Designing a minibinder against phenyloxazoline synthase MbtB

The target, MbtB from Suttonella indologenes (possibly a single domain): MGAWLAYEASILLKGCSQRIITVISGQNPPNLVPHSKLHQAPDEQLIADINRQNPAARHIWEIPELRSLFLPIIRMDYRLLETYQPSGKKVRELAVIYGKDDHEICQEALPHWQQFSDYTHPDTPVDGGHFYLSAPNTQLPNLLHQLAESLTAEQDISC

The starting binder: FLFILRNKPPTESQRERIREAQRLAEQGNLDDALKALKDVLEDIDKDDDDDDDDDDFVILVGFGNMTYPLGEYYYERMLKIFNQ

A model of the two together, with the target as the first chain:
């Protein structure tokens, strides 16, 4: 939700004098909002879908205390994803940075982010998966620094 | 997880307000989260010092499927690198 929160907040602030550049990572574009209603499904149907996405952790649901703790949290996450109604508007400037091995996104769909911005910087693949930020030598700080430097050099760009 | 980079670091009060907006989103309160985030970003815009730099900008970074506690840990590493 952080990525869609950044997208929607940038739209609300589009008239702001401050230049806002929206960087999205690890998130499918808004036109891929799921239409399922698994957040309303019986526990076992929801758990089956969770296990499809993360089979290594399927034993968690056999432990009642862990199930009672985590299943409501995850059901809320499904509700957020399944009920998200994208504004469909364009942010001023957008960049997509993603892990080459991120299997939680559809990489073939990432170019659709261009439909949601007036200007899209080139997509930037980086080494790693969904949590590429966790690597000790993660590329993200340098990429963000380079982006900030390029913005300073692009004086007088009007929106 | 969501964070902000700019040429002047946000104040601790502004960081706490951004953290609260993320908690609201994780709790399913997306409309409240957006209102809170909009309010803090507008406050950051008003809180800019004198125009020492003509190129004021905010880089708003959003990560999908990253919980707030994990994201906060990596944000501190990023902030150190970004601000030199």
């Amino acid at each position: 939700m952080g990525a869609w929160l950044a997208y929607e907040a940038s739209i609300l602030l589009k008239g702001c004098s401050q230049r806002i550049i929206t960087v999205i990572s690890g998130q499918n574009p808004p036109n891929l909002v799921p239409h399922s209603k698994l957040h309303q499904a019986p526990d076992e149907q929801l758990i089956a879908d969770i296990n499809r996405q993360n089979p290594a952790a399927r034993h968690i649901w056999e432990i009642p205390e862990l199930r009672s703790l985590f299943l409501p949290i995850i059901r809320m996450d499904y509700r957020l994803l399944e009920t998200y109604q994208p504004s469909g508007k364009k942010v001023r400037e957008l960049a997509v940075i993603y892990g080459k091995d991120d299997h939680e996104i559809c990489q073939e769909a990432l170019p659709h982010w261009q439909q949601f911005s007036d200007y899209t910087h080139p997509d930037t693949p980086v080494d790693g998966g969904h949590f590429y930020l966790s690597a000790p030598n993660t590329q993200l700080p340098n990429l963000l620094h380079q982006l900030a430097e390029s913005l300073t050099a692009e004086q007088d760009i009007s929106c | 997880f969501l964070f902000i980079l700019r040429n002047k670091p946000p104040t601790e009060s502004q960081r706490e307000r951004i953290r609260e907006a993320q908690r609201l989103a994780e709790q399913g309160n997306l409309d409240d989260a957006l209102k809170a985030l909009k309010d803090v970003l507008e406050d950051i815009d008003k809180d800019d010092d004198d125009d020492d730099d003509d190129d004021d900008f905010v880089i708003l970074v959003g990560f999908g499927n990253m919980t707030y506690p994990l994201g906060e840990y990596y944000y501190e590493r990023m902030l150190k690198i970004f601000n030199q």

All structures and binding outcomes here are computed, not measured.

1. Problem: Can I order binder Asp45 to Phe without worrying about losing binding? Solution: Yes, predicted binding improves. On the binder's second helix, Asp45 touches target Cys16 and Gln18 and hydrogen-bonds to Ser17. Phe gives up that bond but also reaches target Leu13 and Ile20, a greasy patch that probably suits a ring better than a charge. The replacement stays.

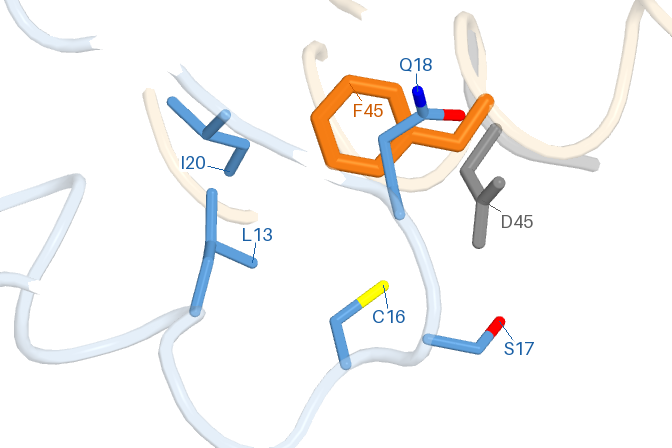
Asp45 to Phe, with the old side chain gray, the new one orange, and target Leu13, Cys16, Ser17, Gln18 and Ile20 blue. These views use one predicted model apiece and draw its polar contacts as dashes; the description keeps to bonds found in a majority of the models.

2. Problem: Does Leu60 to Val render the binder less effective? Solution: Yes, it is predicted to be less effective than the best design so far. Both residues, in the binder's second strand, touch target Ala6 and form backbone hydrogen bonds with Ile21 and Val23, so the contacts don't explain the drop. Leu stays.

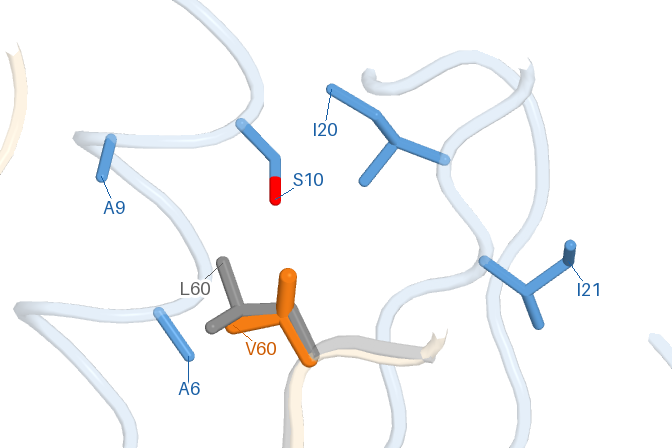
Leu60 to Val near target Ala6, Ile20 and Ile21.

3. Problem: Is Glu42 to Leu with Val58 to Thr an upgrade? Solution: Yes, a predicted upgrade. Leu42 keeps the second helix's contact with target Leu13, now with a matching hydrophobic side chain. Thr58 preserves the strand's backbone pairing with target Arg19 and Ile21 and adds a hydrogen bond to Gln18. Either could be responsible, and both carry forward.

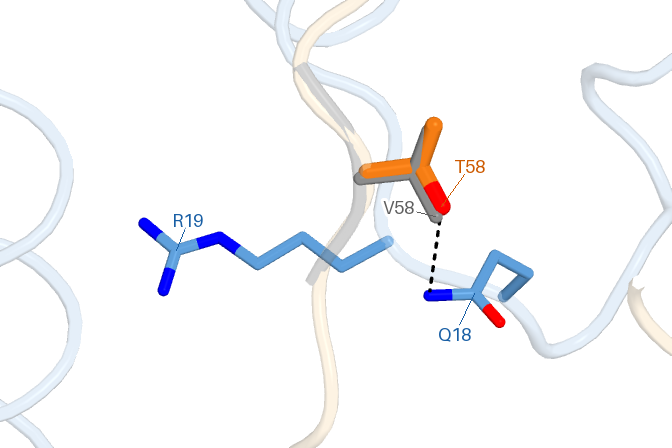
Val58 to Thr beside target Gln18 and Arg19.

4. Problem: Should Ala33 to Val with Leu34 to Ala go into the affinity-maturation round? Solution: No, the pair is predicted to undermine binding. On the second helix, Val33 gains firmer contact with target Leu5, but shortening Leu34 loses target Leu5 and Ala9, leaving only Glu8. The lost packing may outweigh the gain, so neither is kept.

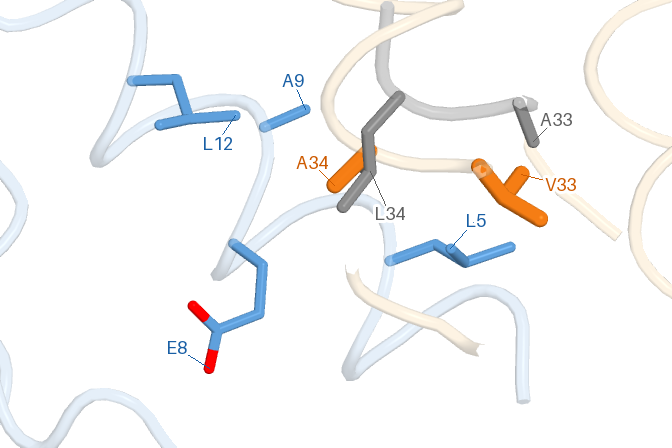
Ala33 to Val and Leu34 to Ala facing target Leu5, Glu8, Ala9 and Leu12.

5. Problem: Could you tell me whether Phe57 to Pro loses or gains affinity? Solution: Neither, by prediction. At the start of the second strand, Pro keeps Phe's contacts with target Arg19 and Ala148 and trades Leu151 for Ile21. An aromatic ring seems unnecessary here, though with no gain, Phe remains.

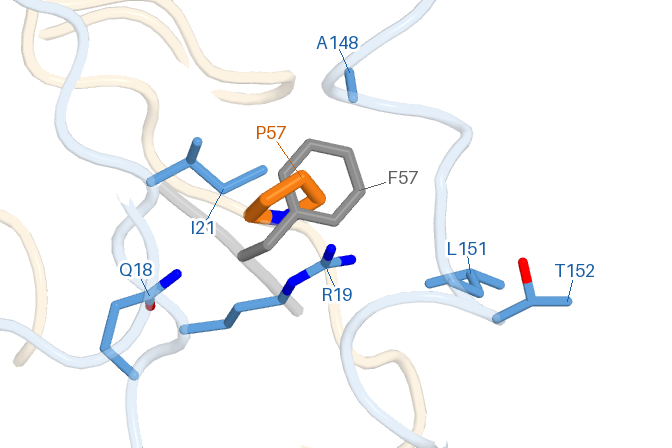
Phe57 to Pro among target Arg19, Ile21, Ala148 and Leu151.

6. Problem: How would Phe63 to His change engagement with the target? Solution: Modelled engagement is about unchanged. At the second strand's far end, His keeps the backbone bonds to target Gly2 and Ala3 and contact with Ser25, Tyr132 and Leu133. It loses target Leu140 but hydrogen-bonds to Ser25 and the His130 backbone, perhaps an even trade. Phe is retained.

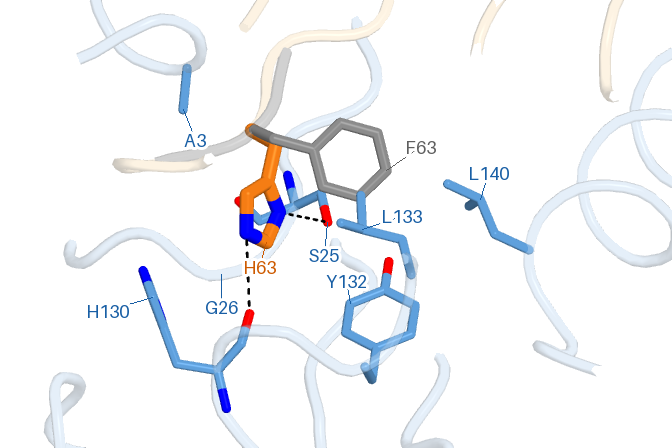
Phe63 to His near target Ser25, His130, Tyr132, Leu133 and Leu140.

7. Problem: Can I order Leu2 to Lys with Ala33 to Ile without risking binding? Solution: No, predicted binding drops sharply. Leu2, in the first strand, rests against target Leu5 and Ala6, whereas Lys finds no lasting partner. Ile33 does reach target Leu5 and Leu80. A charge facing a nonpolar surface is a plausible culprit, but Ile33 could contribute. Both are dropped.

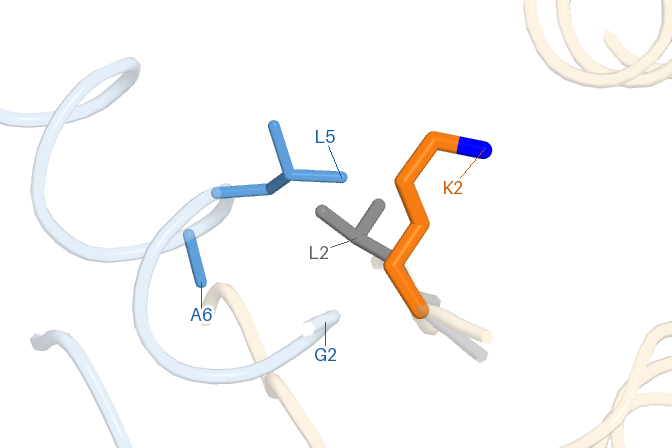
Leu2 to Lys by target Gly2, Leu5 and Ala6.

8. Problem: Does Met78 to Ile with Phe82 to Ser make the binder less effective? Solution: No, it is predicted to be about equally effective. On the third helix, Ile78 keeps target Leu133 but loses Thr138, Leu140 and Pro141, and Ser82 lets go of Pro141 too. The contacts don't reveal why this costs so little. The best design so far stands.

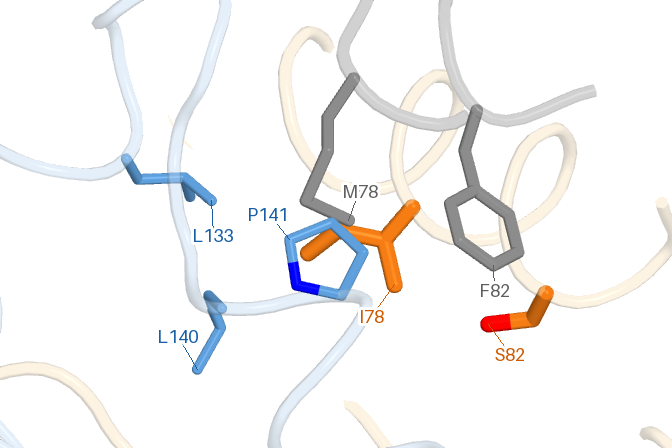
Met78 to Ile and Phe82 to Ser near target Leu133, Leu140 and Pro141, with the old binder overlaid on the new pose.

9. Problem: Is Phe3 to Arg with Ala21 to Met an upgrade? Solution: No, a predicted downgrade. Phe3, in the first strand, leans on target Leu144, and Arg loses that contact. Position 21, on the first helix, only grazes target Leu5 either way. Lost hydrophobic contact may be the cause, though the replacements aren't tested separately. Neither advances.

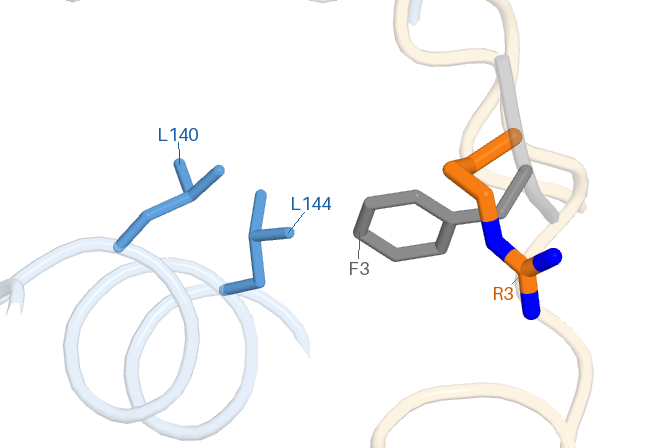
Phe3 to Arg near target Leu140 and Leu144.

10. Problem: Should Leu30 to Asp with Arg77 to Gln go into affinity maturation? Solution: No, modelled binding suffers. On the second helix, Leu30 meets target Met1 and Tyr84, while Asp touches Trp4 instead. On the third, Gln77 loses Arg's hydrogen bond to the target Ser134 backbone. Either loss could matter, and the candidate is set aside.

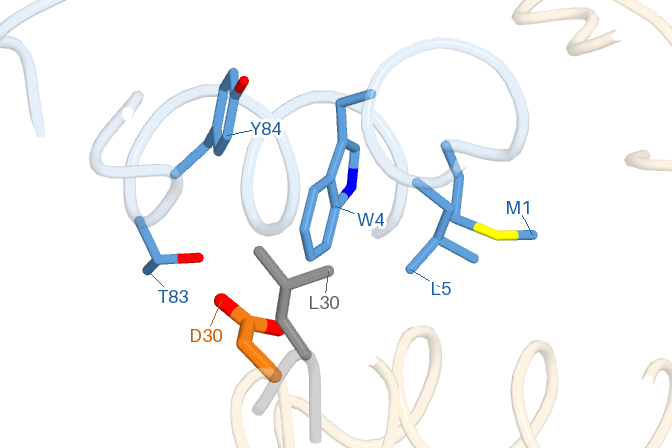
Leu30 to Asp near target Met1, Trp4 and Tyr84.

11. Problem: Does the candidate with Phe45 to Met and Tyr75 to Glu lose or gain affinity? Solution: It loses predicted affinity. Met45 still covers target Cys16, Gln18 and Ile20 and adds Leu13, while Glu75, on the third helix, gives up only a glancing contact with target Leu133. These changes offer no clear explanation. Phe and Tyr stay.

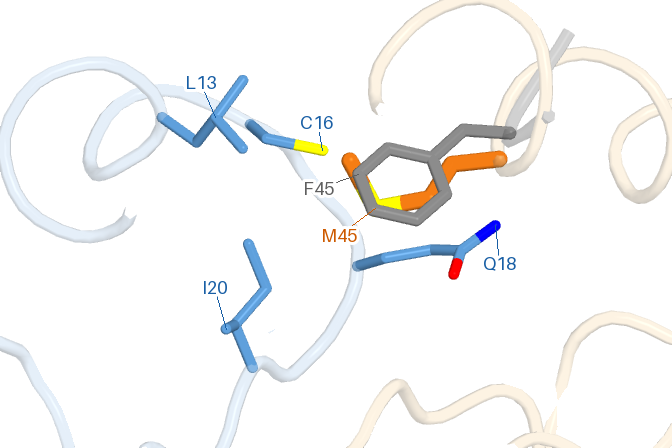
Phe45 to Met against target Leu13, Cys16, Gln18 and Ile20.

12. Problem: How would Phe45 to Asp change engagement? Solution: It weakens predicted engagement. Restoring the starting residue keeps target Gln18 but abandons Cys16 and Ile20. This mirrors the first candidate and supports the idea that the patch prefers a large nonpolar side chain. Phe stays.

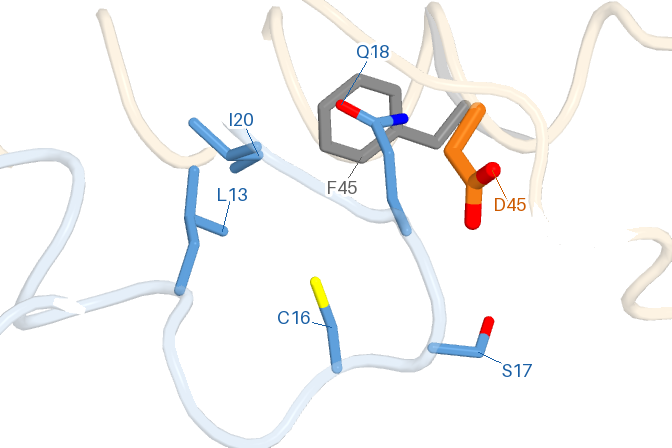
Phe45 to Asp beside target Cys16, Gln18 and Ile20.

13. Problem: Can I order Gly64 to Leu with Arg77 to Asn and keep binding? Solution: No, predicted binding falls steeply. In the loop after the second strand, Leu64 keeps the backbone bond to target Ser25 and touches Gly26, but loses the bond to His130. Neighboring binder Asn65 releases target Glu104, and Asn77 misses target Ser134. The loop may need glycine's small size, though the blame can't be divided. Neither is kept.

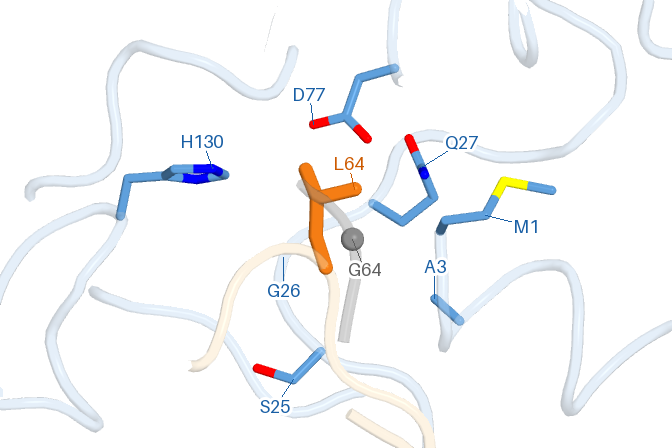
Gly64 to Leu near target Ser25, Gly26 and His130.

14. Problem: Does Lys38 to Asp render the binder less effective? Solution: Yes, less effective in the model. On the second helix, Asp keeps contact with target Leu13 and adds Leu12, so lost local contact isn't the explanation. Perhaps these leucines tolerate lysine's long hydrocarbon stem better than a nearby carboxylate. Lys remains.

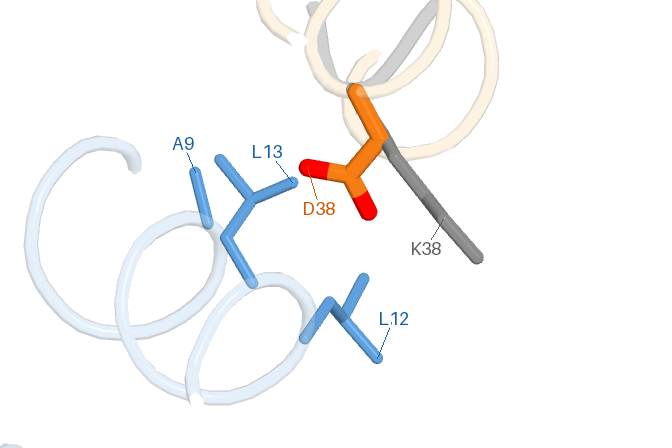
Lys38 to Asp facing target Ala9, Leu12 and Leu13.

15. Problem: Is Leu34 to Gly an upgrade? Solution: No, a computed downgrade. Leu lies against target Leu5, Glu8 and Ala9, while Gly merely brushes that helix and may also loosen its own. Together with the earlier Ala34 candidate, this suggests the position needs bulk. Leu stays.

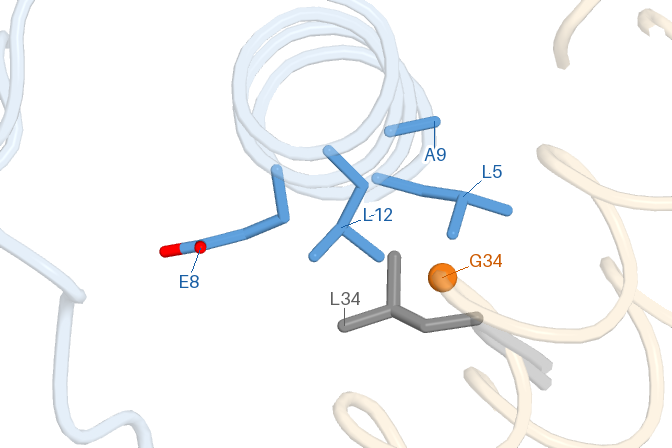
Leu34 to Gly opposite target Leu5, Glu8, Ala9 and Leu12.

16. Problem: Should Leu70 to Lys go into affinity maturation? Solution: It is optional, as predicted binding seems unaffected. Leu70, on the third helix, contacts target Phe131, which Lys only skims. That contact apparently contributes little, and the best design so far keeps Leu.

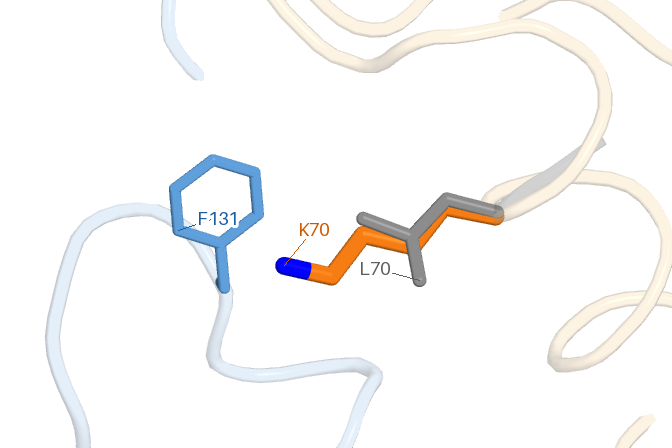
Leu70 to Lys next to target Phe131.

17. Problem: Could you tell me whether Ile81 to Glu loses or gains affinity? Solution: It gains predicted affinity. Near the end of the third helix, Ile81 hardly reaches target Pro136, whereas Glu hydrogen-bonds to the backbone of target Asn137. A carboxylate can accept a bond from a backbone amide, which likely makes better use of this position. The replacement is kept.

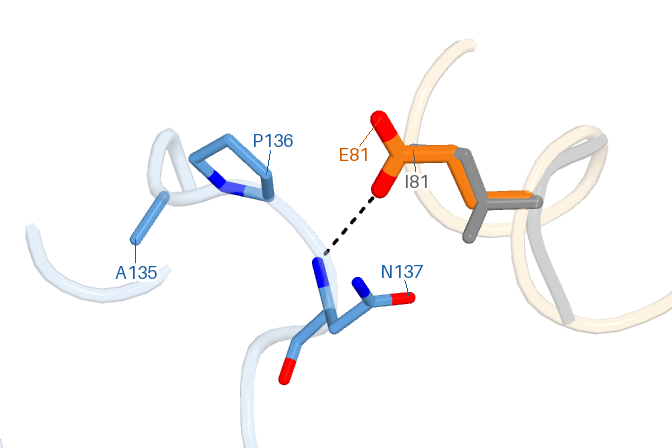
Ile81 to Glu by target Ala135, Pro136 and Asn137.

The best design overall combines Glu42 to Leu, Asp45 to Phe, Val58 to Thr and Ile81 to Glu. It is predicted to bind far better than the start, and its interface is modelled with confidence.

The final sequence: FLFILRNKPPTESQRERIREAQRLAEQGNLDDALKALKDVLLDIFKDDDDDDDDDDFTILVGFGNMTYPLGEYYYERMLKEFNQ

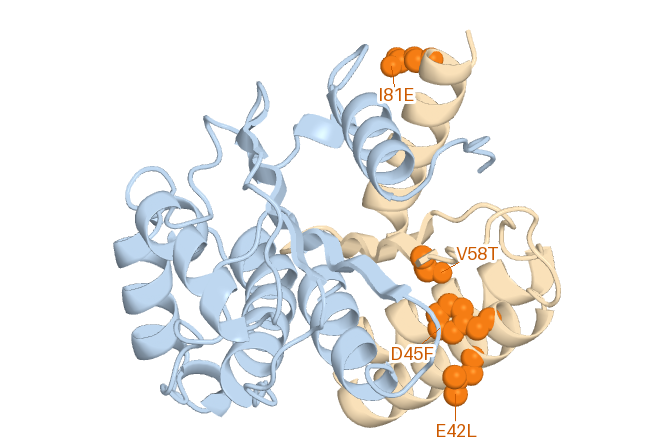
The final complex, with the target pale blue, the binder pale orange and side chains that differ from the start as orange spheres.

So what does this target want? The predictions favor a binder strand, residues 58 to 62, paired backbone to backbone with the target strand from Arg19 to Ser25, with Leu preferred over Val at binder position 60. Beside it, they favor nonpolar cover from target Leu5 to Ile20: a bulky Leu at binder position 34, Phe at 45, and possibly Leu at 42. Polar groups look useful where they find a partner, as binder Glu81 does with the target Asn137 backbone. Binder positions 57, 63, 70, 78 and 82 tolerate the replacements tried.

The predictions argue against Asp at binder positions 38 and 45 and against shrinking Leu34. On weaker evidence, since these changes come in pairs, they also favor keeping binder Leu2, Phe3 and Leu30 hydrophobic, Gly64 small, and Arg77 able to reach the target backbone.